A surface that mixes acidic side chains, exposed backbone and hydrophobic patches sets a binder several tasks at once. It has to cover the nonpolar parts closely, and it has to give any polar group it buries a partner to replace the lost water. The site considered here, made of helices, strands and a loop of an antibiotic biosynthesis monooxygenase from Halobacteriales, is such a surface, and the binder is a nanobody of 126 residues. All structures and binding outcomes below come from computer prediction, and none has been measured in the laboratory.

The target sequence is: MIVLNASIPIDPDSHETAVEAATELAERSREEDGVIDYRVALDIEDDATLRVFEQYEDDAAVQSHMGSDHFEAFQGRIPEFVAGDVELHRFDVSEKSRMM

The starting nanobody is: EVQLVESGGGLVQPGGSLRLSCAASGFTFSDHPMYWVRQAPGKGLEWVATITSKGDRTYYVDSVKGRFTISRDNAKKSLYLQMNSLRAEDTAVYYCARPGDFYYGGYYRLSNFPYRGQGTLVTVSS

Predicted starting complex, target first:
């Protein structure tokens, strides 16, 4: 299982555009085979930062997502709203256990 | 080696038109979205337009909507920017840009436009 965490600093003047684009990305990504979950949120402590939480069954699912039309469309809109460098971290996970 | 070569810049009067071209080589052009960015004298880079790899979606900064048209010809490995109704504030060096490779030995670089040509100067003046 693979987990990706992204942070996207957004221009406050383009906040509505950023939320709209990220919403569409999350909705379309949850329809993909091998995507376990895909969520976007605003950071409570900084609502000019988008947080993206992604869970994939395997690396093939990650590669399929990165080649998807909805991911490419999102990438094309990032310059419209981004205010700094996008950060992305990968976690290779051996086990996911529900504690509650 | 990725190479991008812009052309078509020049001096033009306000209200005039120019067509910029970009010749691409050293990568599979049809697999990549493409960008136009510009830099006015003494300013930072500004994103202008994006076109998807298939050419089926286009996006523009608000200041150029309705005036500029991005297009591509994947068979000719070429990117274009048709600029109409030019204004003095459109004066800049224009760059053809490609995003960096994702996760294959590098970092995702959407905000940095790591692959750019040398640019073509557009001057809008009386």

Residues are numbered sequentially along each chain, not by an antibody scheme. In the starting model, binder P33, T52 and S53 gather around target E72, and binder K54 forms a salt bridge with target D69. Binder W47, T50 and Y59 lie along the target's helical stretch from G76 to E80, while CDR3 reaches target M66, I78 and L88. Each mutant is made from, and compared with, the best design so far, called the reference.

The first mutant, F113W in CDR3, is predicted to bind better and becomes the reference. Neither the phenylalanine nor the larger tryptophan makes a steady contact with the target, so the contacts do not explain the gain.

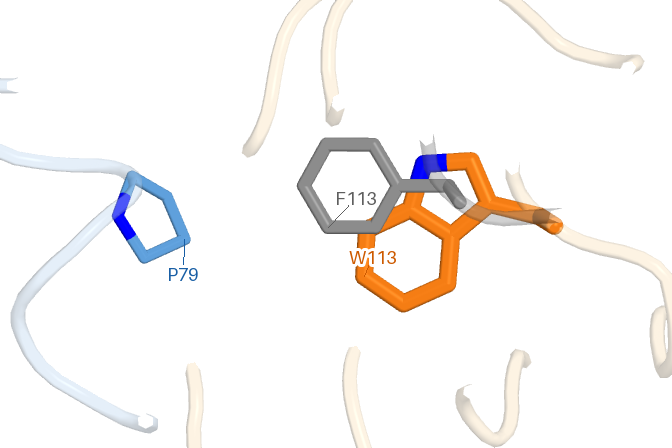
F113W is shown near target P79, with the old side chain in gray, the new one in orange and the target in blue. Throughout, dashed lines are the polar contacts of just the one model drawn; the description keeps to bonds found in a majority of the models.

With Y108S, also in CDR3, predicted affinity is about the same, and the tyrosine stays. Although binder Y108 meets target I78 in the starting model, it has no stable partner in the current reference, and serine finds none either. The ring appears to be dispensable here.

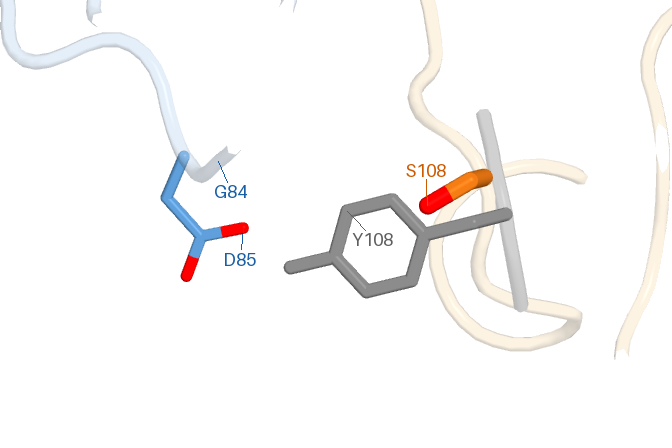
Y108S is shown with target G84 and D85.

Changing CDR2 by R57Y decreases predicted affinity, so the mutant is set aside. The arginine forms a salt bridge with target E24 and rests against A73, though it also lies near the like charge of target R28. Tyrosine holds no lasting contact, and the model also loses the contact of binder T52 with target E72 and the salt bridge from binder K65 to target E80. The long, positive side chain probably gains more from E24 than it pays for being near R28.

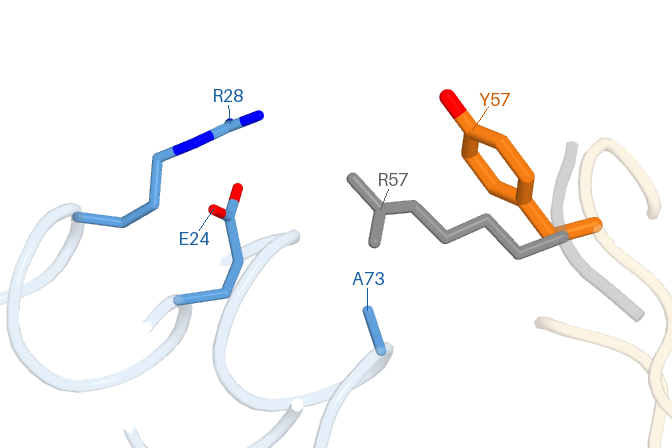
R57Y is shown with target E24, R28 and A73.

The CDR3 mutant Y103A is predicted to bind about as well as the reference and is not kept. In this pose the tyrosine only grazes target Q75, and alanine does the same. A large side chain that buries so little presumably has little to lose by being trimmed.

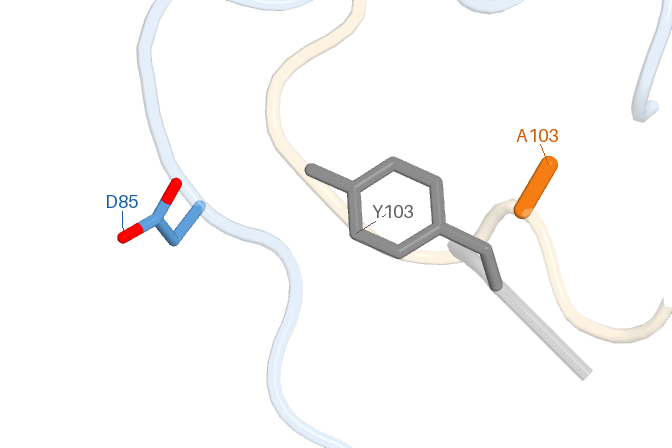
Y103A is shown with target D85.

Y59T, in CDR2, is predicted to bind far worse, and the reference stands. The tyrosine lies against target G76 and R77, whereas the threonine mutant cannot be placed on the target with confidence. Glycine has no side chain and leaves the helix backbone open to a flat ring. A short, branched threonine is probably unable to cover that surface.

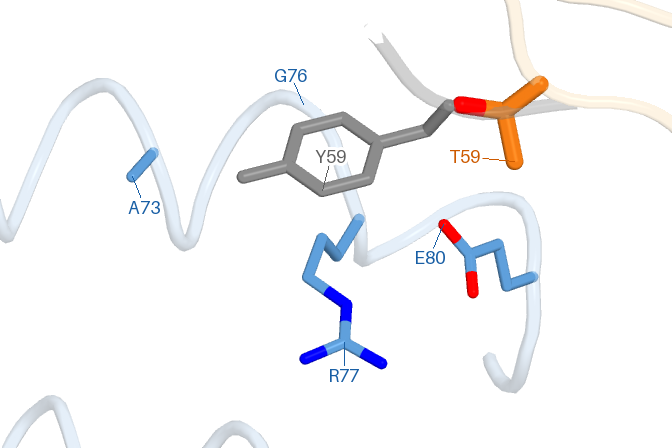
Y59T is shown with target A73, G76, R77 and E80.

For Y35Q in CDR1, predicted affinity decreases and the change is dropped. The tyrosine lightly touches target Q75, G76 and P79. Glutamine keeps only the touch on P79, and the salt bridge between binder K65 and target E80 disappears. Light contacts can evidently matter, perhaps because a rigid ring helps seat the helix better than a flexible amide does.

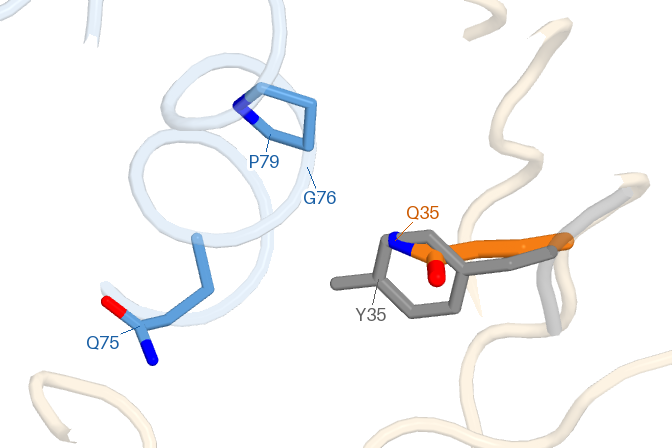
Y35Q is shown with target Q75, G76 and P79.

Combining P33K in CDR1 with Y103R in CDR3 gives a large decrease in predicted affinity, and neither change is kept. In the reference, the proline sits against target E72 and the tyrosine skims Q75, but the mutant has no reliable pose to inspect. A lysine near a glutamate may look attractive, yet opposite charges help only if their geometry repays the loss of water. The damage cannot be assigned to either change alone.

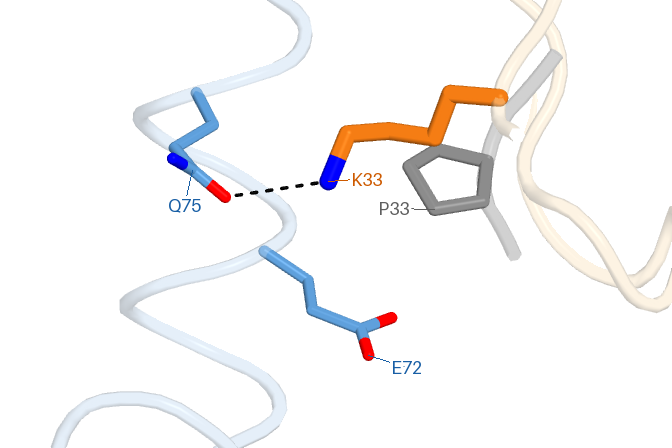
P33K is shown with target E72 and Q75.

Y104A in CDR3 leaves predicted affinity essentially level, so the reference is unchanged. The tyrosine nestles against target F71, V86 and L88, and alanine gives up those hydrophobic contacts. Meanwhile binder Y108 comes into contact with target V86. A loop rich in aromatic residues may be able to make up for one missing ring with another.

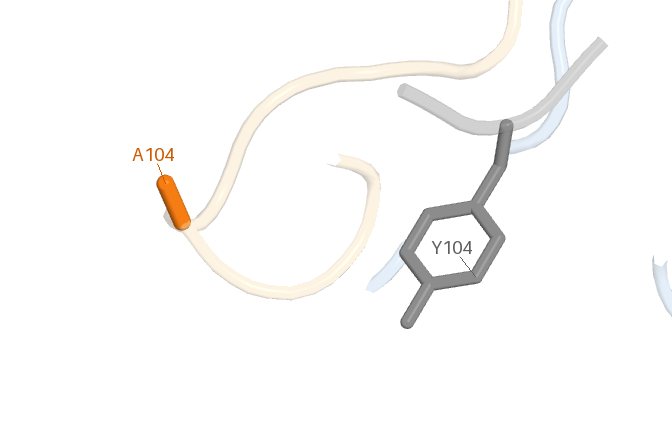
Y104A is shown with the old binder laid onto the new pose and no target residue close enough to be drawn.

The mutant carrying both Y35Q and the CDR3 change R109N is predicted to bind far worse and is discarded. Binder Y35 has its light contacts with the helix, and R109 only brushes target D85, yet without them no dependable complex emerges. Since Y35Q alone is less harmful, R109N probably adds to the loss, although its effect alone is unknown.

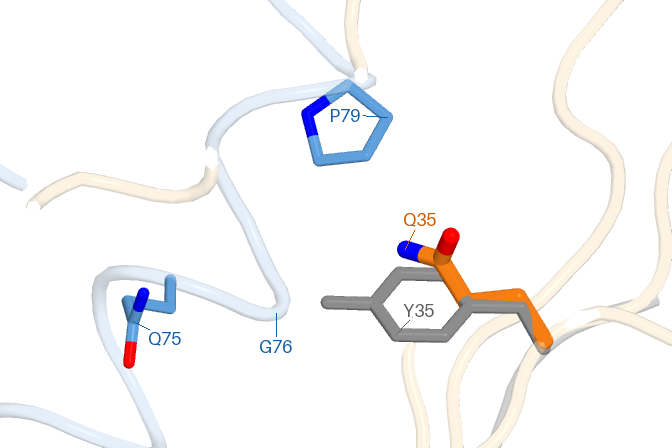
Y35Q, here paired with R109N, is shown with target Q75, G76 and P79.

P33L in CDR1 increases predicted affinity and joins F113W in the reference. Leucine keeps the proline's contact with target E72 and extends to Q75. Both target residues have polar tips on nonpolar stems, and the leucine probably gains by lying along those stems. A charged target residue does not always call for a charged partner.

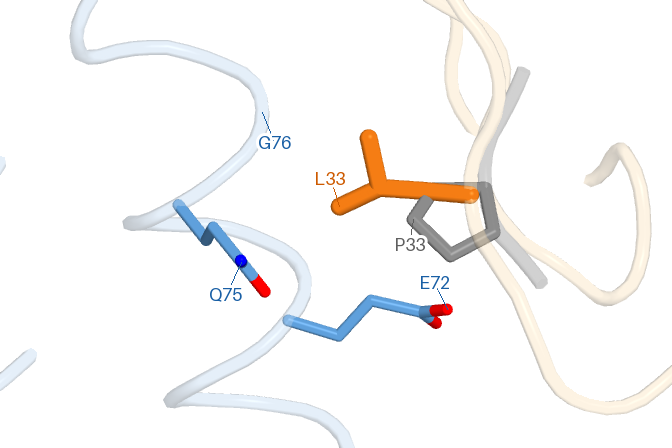
P33L is shown with target E72, Q75 and G76.

F102V in CDR3 makes no clear difference to predicted binding and is not carried forward. The phenylalanine contacts target M66, F71, Q75 and L88, while valine manages only a glancing touch on Q75. That so much packing can go without penalty suggests that the ring brings little net benefit, despite its hydrophobic surroundings.

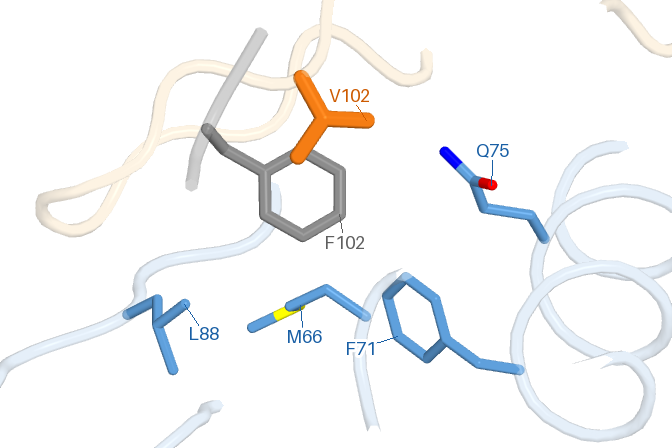
F102V is shown with target M66, F71, Q75 and L88.

With Y59W in CDR2 and L110I in CDR3 together, the nanobody is predicted to bind better, and both changes enter the reference. Tryptophan at 59 covers target A73 and R77, where tyrosine covers G76 and R77, and binder R57 gives up its own contact with A73. Isoleucine at 110 meets the same target residues as leucine: I78, P79 and V82.

Elsewhere, binder L33 gains target G76, binder Y104 reaches target R90, and binder G106 forms a backbone-to-backbone hydrogen bond with target L88. The broader ring may suit the helix, or the isoleucine may reposition CDR3, but this mutant cannot separate the two effects.

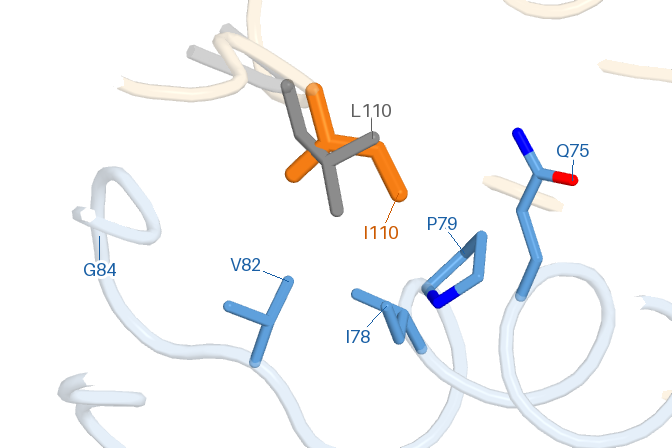
L110I is shown with target Q75, I78, P79, V82 and G84.

The CDR2 pair S53Y and W59I lowers predicted affinity sharply and is rejected. In the reference, binder S53 hydrogen bonds to target E72 through both its backbone and its side chain, and W59 lies over target A73 and R77. The mutant's placement is too uncertain to read. Tyrosine may be too bulky for the serine's close fit, and isoleucine lacks a flat face, so either change or both could be responsible.

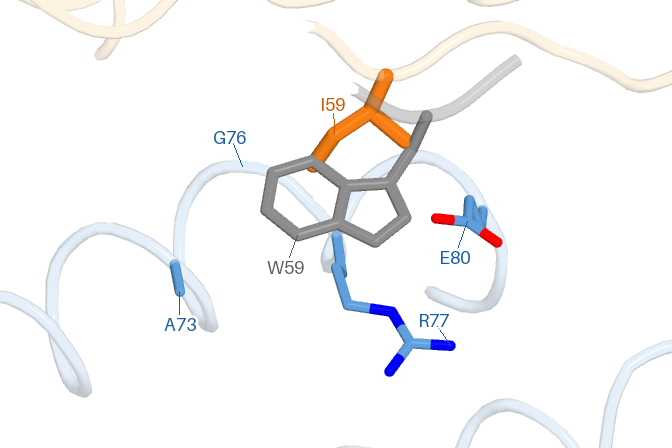
W59I is shown with target A73, G76, R77 and E80.

F102G, which removes this CDR3 side chain entirely, is predicted to bind better and becomes the reference. The phenylalanine by now rests only against target F71, and glycine makes just faint contact with M66 and Q75. The pose shifts, however, and neighbouring binder Y103 now meets target L4 and hydrogen bonds to E54 and Y56 on the strands. In exchange, binder Y104 loses its hydrogen bond to target Q63 and its contact with R90, and the backbone bond from binder G106 to target L88 goes.

A plausible reading is that glycine supplies room or backbone freedom that lets Y103 reach further in. Valine, being branched and conformationally restricted, would not offer the same freedom, which fits its neutral result in an earlier reference.

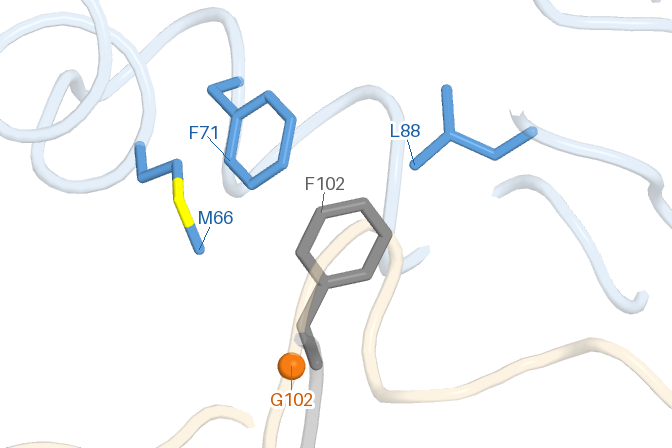
F102G is shown with target M66, F71 and L88.

W59M in CDR2 brings a large decrease in predicted affinity, so tryptophan stays. Methionine still touches the helix, at target G76 and R77 instead of A73 and R77. Binder R57 regains target A73 and binder Y108 picks up V86, but binder Y35 loses target G76, binder Y104 loses I8, and binder D62 comes near the like charge of target E80. Taken with Y59T, this suggests that the position needs a broad aromatic ring and that hydrophobicity alone is not enough.

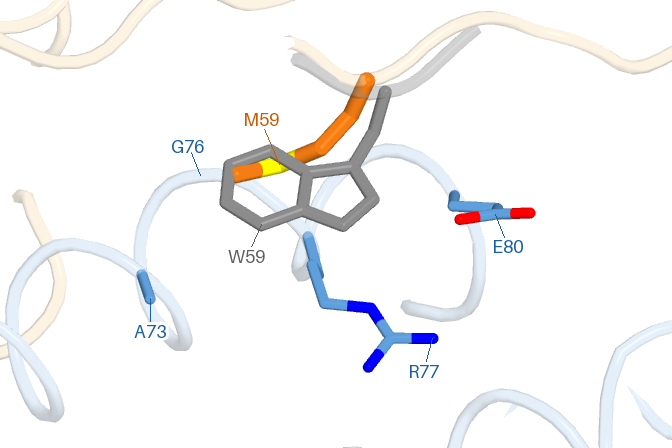
W59M is shown with target A73, G76, R77 and E80.

W113F, which restores the starting residue in CDR3, is predicted to bind about equally well, and the reference keeps its tryptophan. Either ring now lies against target P79. The earlier advantage of tryptophan therefore seems to depend on the rest of the design.

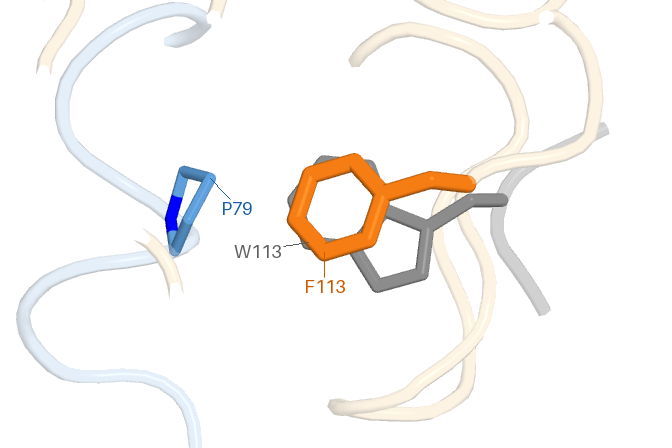
W113F is shown with target P79.

The best design of the series carries P33L, Y59W, F102G, L110I and F113W. It is predicted to bind far better than the start, and its interface is modelled with confidence.

Its sequence is: EVQLVESGGGLVQPGGSLRLSCAASGFTFSDHLMYWVRQAPGKGLEWVATITSKGDRTWYVDSVKGRFTISRDNAKKSLYLQMNSLRAEDTAVYYCARPGDGYYGGYYRISNWPYRGQGTLVTVSS

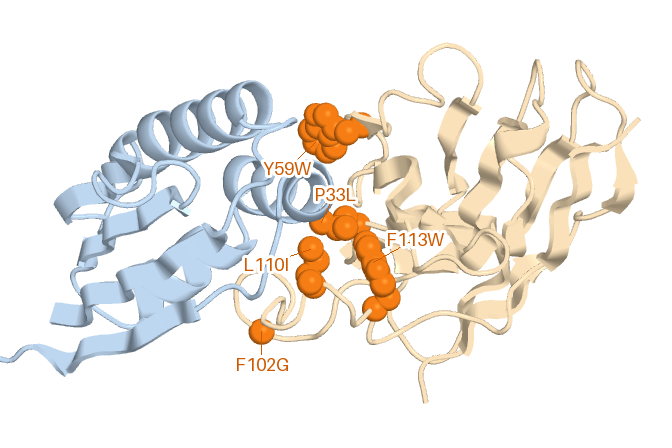
The whole final complex is shown with the target in pale blue, the binder in pale orange and the side chains that differ from the start as orange spheres.

The predictions favor a binder that closely covers the target's helical surface from E72 to E80. The clearest preference is for an aromatic ring at binder position 59, over target R77. Leucine at 33 suits target E72, Q75 and G76, and tyrosine at 35 suits G76 and P79. Binder W47 and either tryptophan or phenylalanine at 113 also cover target P79. Around this packing sit polar anchors: binder R57 pairs with target E24, K54 with target D69, S53 with target E72, and T50 with the backbone of target G76. Of these anchors, only R57 is tested by a single change.

In CDR3, the predictions favor glycine at 102, beside a Y103 whose ring lies among target L4, M66, F71 and L88 and which hydrogen bonds to target E54, Y56 and H65. Binder Y104, Y107 and I110 cover the hydrophobic surface around target I78, V82 and V86. These roles rest mainly on the final model, since alanine is tolerated at 103 or 104 before the pose shifts.

The changes to avoid, by these predictions, are a short or flexible replacement for the ring at 59, glutamine at 35, and tyrosine in place of the positive charge at 57. The pairs P33K with Y103R, Y35Q with R109N, and S53Y with W59I are also strongly disfavored.